Client: My target is a Streptomyces protein containing an MftR C-terminal domain, and the sequence may cover just one domain.

Target: MDEAEDRRLRAIAPDISQISISLLRRVVGLYPEERIPEEALRTADEVLERYGADGLRVLVMSLTGWAAVEIEKDAHMSGRTLEALLDDMDLTRMEANPDG

Starting nanobody: EVQLVESGGGVVQPGGSLRLSCAASGFTVRDDGMSWVRQAPGKGPEWVSWIIQGSDFAFYADSVKGRFTISRDNSKNTLYLQMNSLRPEDTALYYCARDYFPFWPSLYEYSSQGTLVTVSS

A model of the two together, with the target as the first chain:
Amino acid sequence: MDEAEDRRLRAIAPDISQISISLLRRVVGLYPEERIPEEALRTADEVLERYGADGLRVLVMSLTGWAAVEIEKDAHMSGRTLEALLDDMDLTRMEANPDG
Amino acid sequence: EVQLVESGGGVVQPGGSLRLSCAASGFTVRDDGMSWVRQAPGKGPEWVSWIIQGSDFAFYADSVKGRFTISRDNSKNTLYLQMNSLRPEDTALYYCARDYFPFWPSLYEYSSQGTLVTVSS
């Protein structure tokens, strides 16, 4: 990413960072979980309308970054490898759970 | 009104140690992610370390892993960088920053002059 693009994306980053954390706060605390797709799509549509494609790009960067942080923390606290944790998240591995 | 003041830099021989400080005012370091960034002579800025908000969990650039430790003292509203086993390539101007965005450090926004670390062979 070049400096001009970095500067352009950073101009909206504070707003998008706040939006991404607000989205996570709403969906993690919600019962029932069926609201997560609705909240995510609404947020994506609002970000696209207000900030354009760059808004969605920074939103993905923020959510990806926070997911990576939490996976790293889980690996550290549990003593499991990143590969093991990611394999557990893979529905194919979970459903194909091969016996040794 | 947000201010960050770095200190603790100096001249040290290879293999030596230094502890940098970053005194914060206008916000609470506990509540934000905080980072260290450095700029070596003739090079672009380089992210060094990031400590996440609300905890002591931290991340490091590969070039400093195992040698540097980021920490904070919430009672003093101060961020620290403990630098051990220093090498000539660690010579740089060091800055602290608020970083609320994971893994995308603010490399071009400094609110202060930084603190200079010189590792001379």

Where is the site?

Consultant: It lies mainly on two helical stretches of the target, Asp6 to Ile21 and Val58 to His76. Numbering runs sequentially along each chain, with no antibody scheme. All the structures and binding effects I describe are computed predictions, not laboratory measurements. Each variant is compared with the baseline, the best design so far.

Client: Binder Phe57 rests against target Glu72, Lys73 and His76; Phe101 against target Ala13, Ser17, Val58, Met61 and Ser62; and Pro102 against target Gly65 and Trp66. How would you classify F57W/F101Y/P102V?

Consultant: As affinity-reducing, by prediction. No reliable bound arrangement emerges. Larger rings or the loss of proline's rigidity could be responsible, but the substitutions cannot be separated.

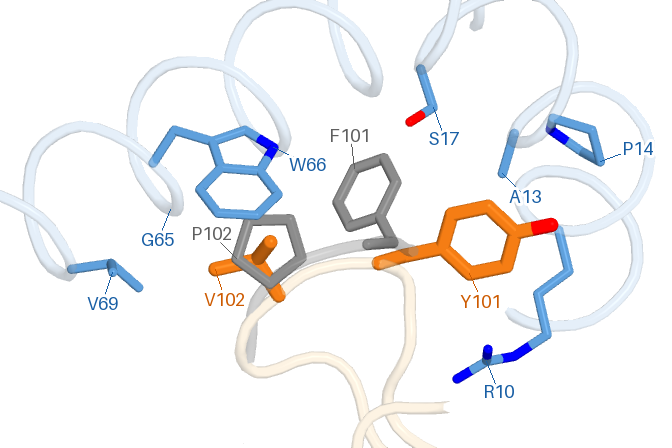
F101Y and P102V near target Ala13, Ser17, Gly65 and Trp66, with old side chains gray, new ones orange and target residues blue. Dashes in these pictures mark polar contacts in a single prediction; a bond that most other predictions lack is treated as absent in the text.

Client: Binder Phe103 lies on target Gly65, Ala68 and Val69, while Leu107 grazes target Arg10. Does F103I/L107Y hold on more tightly?

Consultant: Seemingly not; its predicted grip loosens, and its placement becomes uncertain. Isoleucine branches near the backbone and may fit that shallow patch poorly, though the tyrosine could also be at fault.

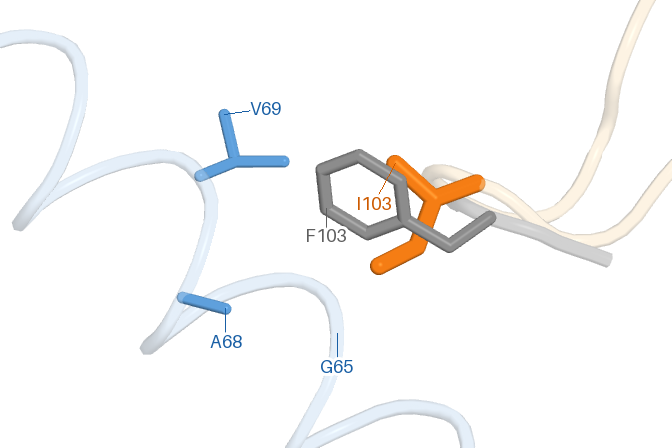
F103I beside target Gly65, Ala68 and Val69.

Client: On that same patch, how does F103L alone change binding?

Consultant: It leaves predicted binding about as is, so the baseline stays. Leu103 keeps target Gly65 and Val69 but lets go of Ala68, suggesting that an aromatic ring is not essential here.

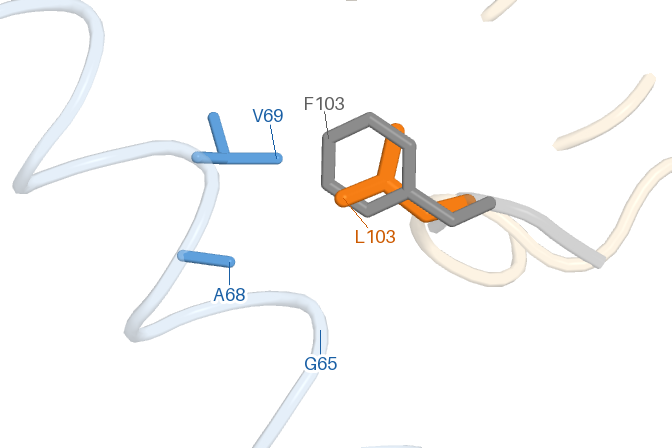
F103L beside target Gly65, Ala68 and Val69.

Client: Binder Ile52 touches target Lys73, and Tyr100 touches target Pro14. Binder Trp104 sits among target Met1, Leu9, Arg10, Ala13 and Met61, with a hydrogen bond to Asp6 and a backbone one to Arg10. Which way, if any, would I52K/Y100G/W104F move binding?

Consultant: Sharply downward in the prediction, with no dependable complex. Glycine removes a ring, phenylalanine lacks tryptophan's reach and side-chain donor, and lysine brings positive charge near target Lys73. Any of these might contribute.

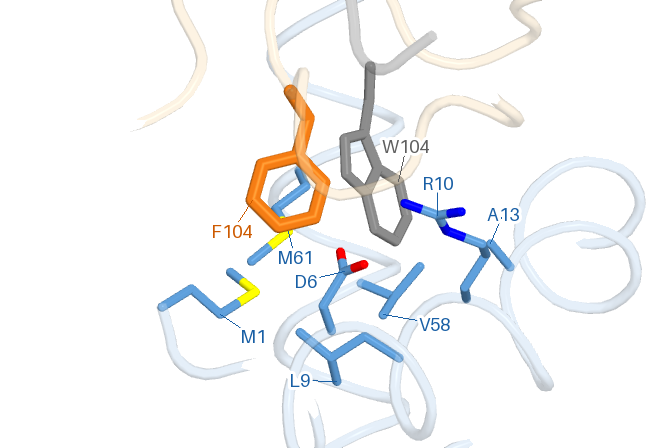
W104F amid target Asp6, Leu9, Arg10, Ala13 and Met61.

Client: Binder Ser106 only brushes target Arg10. Does S106M hurt binding?

Consultant: No, modelled binding is essentially unchanged, and the substitution is not kept. Met106 does lean on target Arg10, but contact with such a flexible, charged side chain may be worth little.

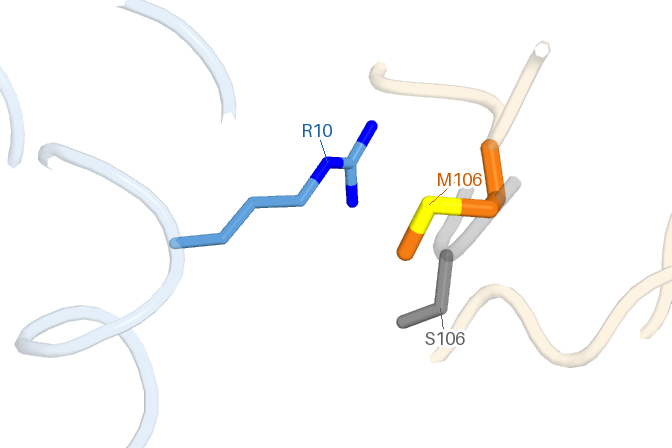
S106M next to target Arg10.

Client: Binder Arg30 has no lasting contact, Tyr100 meets target Pro14, and Trp104 occupies the patch around target Leu9 and Met61. How does R30S/Y100P/W104F look?

Consultant: Very poor; computed binding deteriorates greatly, and the binder finds no convincing position. This variant and I52K/Y100G/W104F both replace Tyr100 and Trp104, so at least one of those binder residues probably matters.

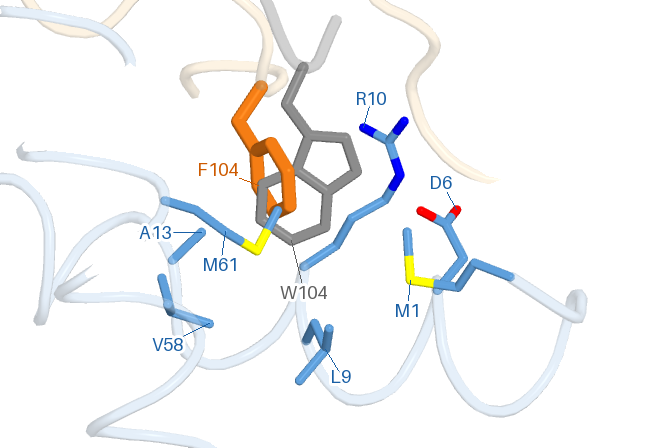
W104F with target Asp6, Leu9, Arg10, Ala13 and Met61.

Client: Back at binder Phe103, over target Gly65, Ala68 and Val69, how would you classify F103Y?

Consultant: It is predicted to be affinity-reducing. Tyr103 retains target Gly65 and Val69 and loses Ala68, while binder Tyr100 picks up target Ala13. Leucine loses the same contact harmlessly, so the likelier cost is a polar hydroxyl on a nonpolar patch.

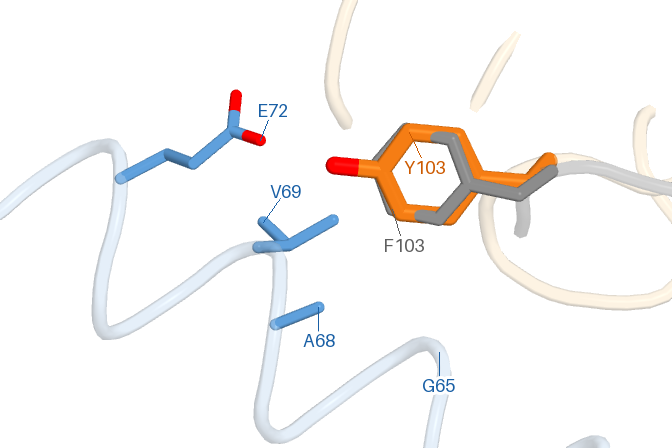
F103Y beside target Gly65, Ala68, Val69 and Glu72.

Client: Binder Ile52 meets target Lys73, and Phe101 spans target Ala13, Ser17, Val58, Met61 and Ser62. Does I52V/F101L hold on more tightly?

Consultant: Seemingly yes, by prediction, and it becomes the baseline. Val52 now contacts target Trp66 and Val69, while Leu101 keeps all the old partners except Ala13. Binder Tyr100 gains target Ala13, and binder Ser106 hydrogen-bonds to target Arg10. Smaller hydrophobic side chains may seat better against the helices, though neither substitution can claim the credit alone.

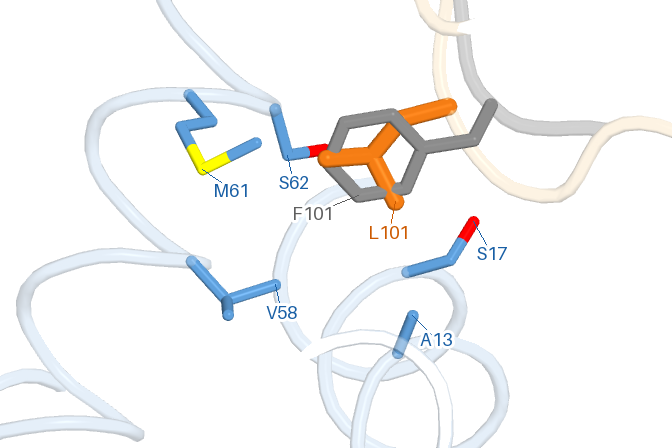
F101L among target Ala13, Ser17, Val58, Met61 and Ser62.

Client: Binder Tyr100 now covers target Ala13 and Pro14, with a backbone hydrogen bond to Ser17. Binder Ser106 bonds to target Arg10, and Tyr108 touches target Glu3 and Asp6. How does Y100R/S106F/Y108W change binding?

Consultant: It severely erodes predicted binding, leaving no trustworthy contacts to read. Plausibly, arginine's charge suits the nonpolar Ala13 and Pro14 badly, and phenylalanine cannot replace serine's hydrogen bond.

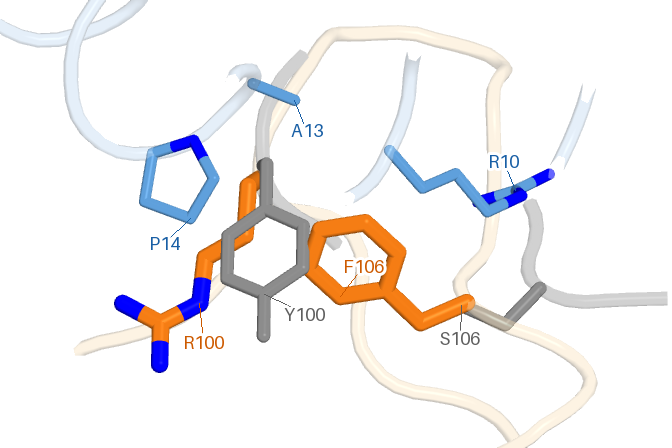
Y100R and S106F near target Arg10, Ala13 and Pro14.

Client: Binder Pro102 nestles against target Gly65, Trp66 and Val69 in this baseline. In what direction, if any, would P102M move binding?

Consultant: Steeply downward, as modelled, with no settled complex. This single substitution isolates the proline. Its compact ring probably both shapes the binder loop and fits close to the helix at target Gly65, which a long, flexible methionine would struggle to do.

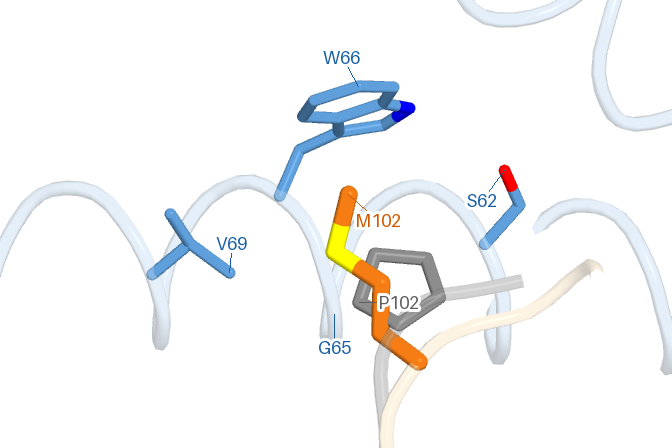
P102M beside target Ser62, Gly65, Trp66 and Val69.

Client: Binder Asp32 has no stable contact, Leu101 touches target Ser17, Val58, Met61 and Ser62, and Pro105 makes a backbone hydrogen bond to target Arg10. Does D32Y/L101I/P105Y hurt?

Consultant: No, it helps predicted binding, and all three substitutions join the baseline. Ile101 adds target Ala13, Tyr105 keeps the backbone bond, and Tyr32 has no steady partner either. Meanwhile, binder Pro102 loses target Val69, Phe103 loses target Ala68, and Trp104 loses its bond to target Asp6. Isoleucine may fit better between the helices, but the contacts do not fully explain the gain.

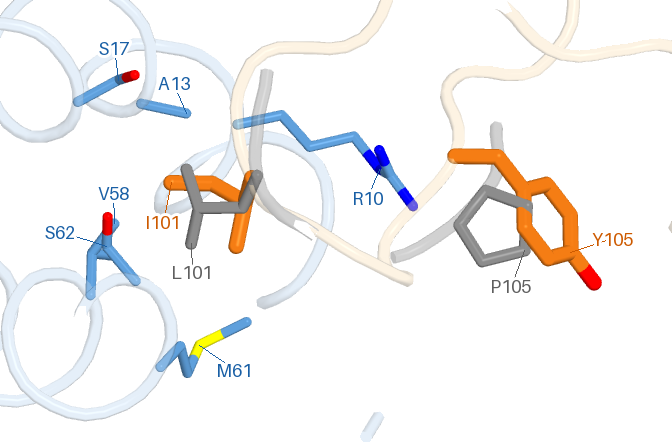
L101I and P105Y with target Arg10, Ala13, Ser17, Val58, Met61 and Ser62.

Client: Binder Phe59 lies against target Val69 and Glu72. How does F59Y look?

Consultant: Promising: computed binding improves, making this the baseline. Tyr59 preserves both contacts and adds a hydrogen bond to target Glu72. The gain likely comes from offering that carboxylate a hydroxyl without giving up the ring's packing.

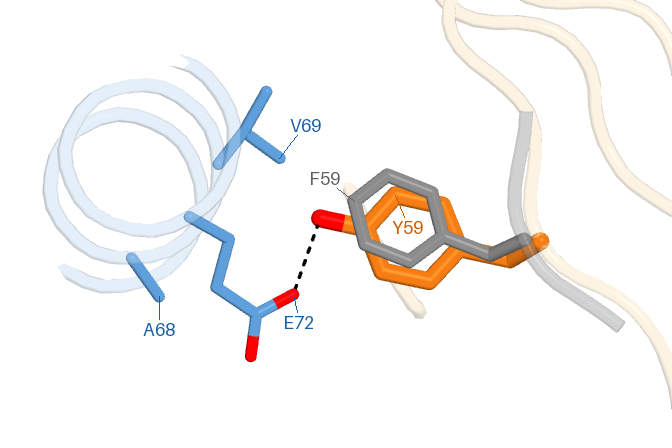
F59Y beside target Ala68, Val69 and Glu72.

Client: Binder Gln53 touches target Trp66, Phe57 lies along target Glu72, Lys73 and His76, and Tyr59 has the contacts you just described. How would you classify Q53V/F57W/Y59H?

Consultant: Affinity-reducing, according to the prediction. Val53 and Trp57 keep their predecessors' partners. His59 still hydrogen-bonds to target Glu72 but no longer packs against it or Val69. The bond alone may be insufficient, although the other substitutions could share the blame.

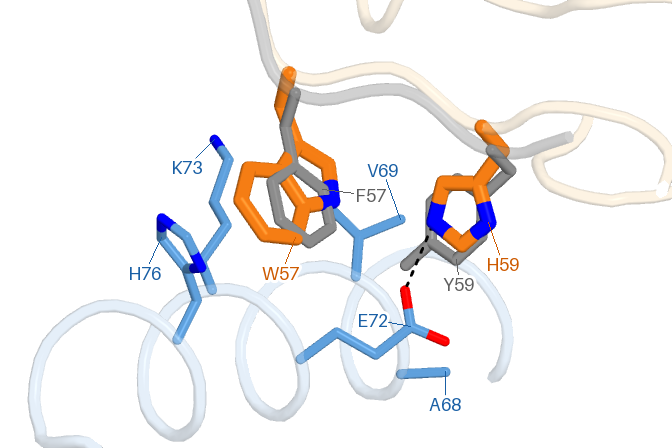
F57W and Y59H near target Val69, Glu72, Lys73 and His76.

Client: Binder Phe57 and Tyr59 share target Glu72 as a partner. Does F57Y/Y59F, which moves the hydroxyl between them, hold on more tightly?

Consultant: Seemingly not; the modelled grip loosens. Tyr57 keeps target Lys73 and His76 but loses Glu72. Phe59 keeps its packing without the hydrogen bond, and binder Tyr108 gains target Glu3. Undoing F59Y probably explains at least part of the decline.

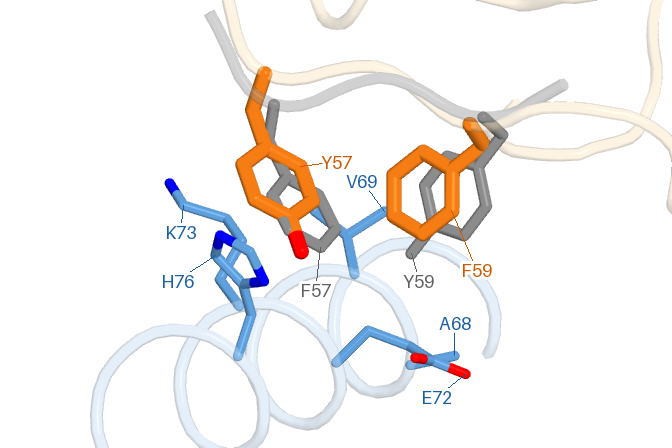
F57Y and Y59F near target Val69, Glu72, Lys73 and His76.

Client: With binder Phe57 on target Glu72, Lys73 and His76, and Tyr100 at target Ala13, Pro14 and Ser17, how does F57D/Y100L change binding?

Consultant: It erodes predicted binding heavily, and no clear docking remains. Aspartate may be repelled by target Glu72, and leucine may cover Pro14 less well than a ring does. Their separate effects are unknown.

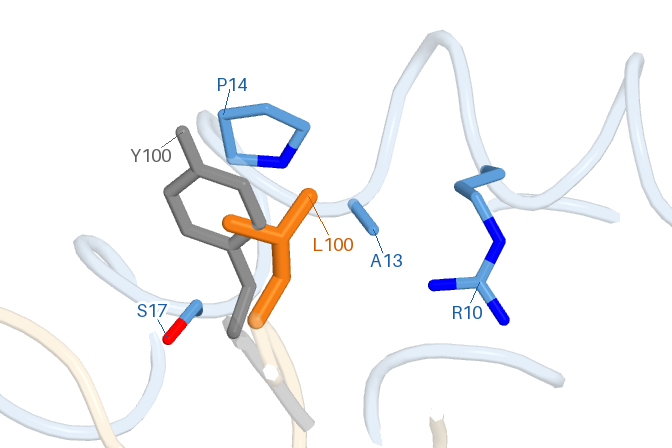
Y100L beside target Arg10, Ala13, Pro14 and Ser17.

Client: Binder Gln53 and Pro102 both touch target Trp66, the proline also meets target Gly65, and Phe57 keeps its place by target Lys73. Which way, if any, would Q53Y/F57W/P102F move binding?

Consultant: Far downward in the prediction, with the binder's position unresolved. Three bulkier side chains may crowd the helix, and given P102M, losing the proline could be enough.

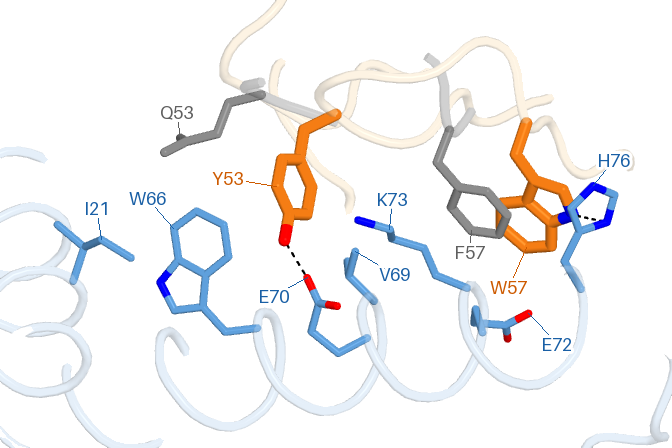
F57W and Q53Y near target Trp66, Val69, Glu72, Lys73 and His76.

Client: Which design comes out best overall?

Consultant: The one carrying D32Y/I52V/F59Y/F101I/P105Y. Its predicted binding is far better than the starting nanobody's, though confidence in the modelled interface is only moderate.

Final design: EVQLVESGGGVVQPGGSLRLSCAASGFTVRDYGMSWVRQAPGKGPEWVSWIVQGSDFAYYADSVKGRFTISRDNSKNTLYLQMNSLRPEDTALYYCARDYIPFWYSLYEYSSQGTLVTVSS

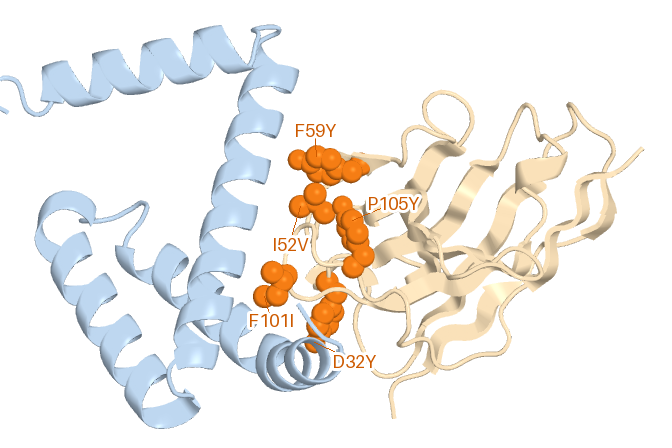
The whole final complex, with the target pale blue, the binder pale orange and side chains that differ from the start as orange spheres.

Client: So what does this target want from a binder?

Consultant: The predictions favor a largely hydrophobic loop at binder positions 100 to 104, bridging both helical stretches. That means tyrosine at 100 over target Ala13 and Pro14, an aliphatic residue such as isoleucine at 101, and proline at 102 against target Gly65 and Trp66. Position 103 takes phenylalanine or leucine, and tryptophan at 104 reaches target Leu9, Arg10 and Met61.

Outside that loop, they favor a small hydrophobic residue at binder position 52, phenylalanine at 57, and tyrosine at 59, which both covers target Val69 and hydrogen-bonds to Glu72. The evidence is cleanest at binder positions 59, 102 and 103. The other preferences, including the tyrosines at 32 and 105, rest on combined substitutions.

The predictions argue against replacing binder Pro102, adding a hydroxyl at 103 or removing the one at 59. Less certainly, they also disfavor giving up binder Tyr100 or Trp104, or placing negative charge beside target Glu72.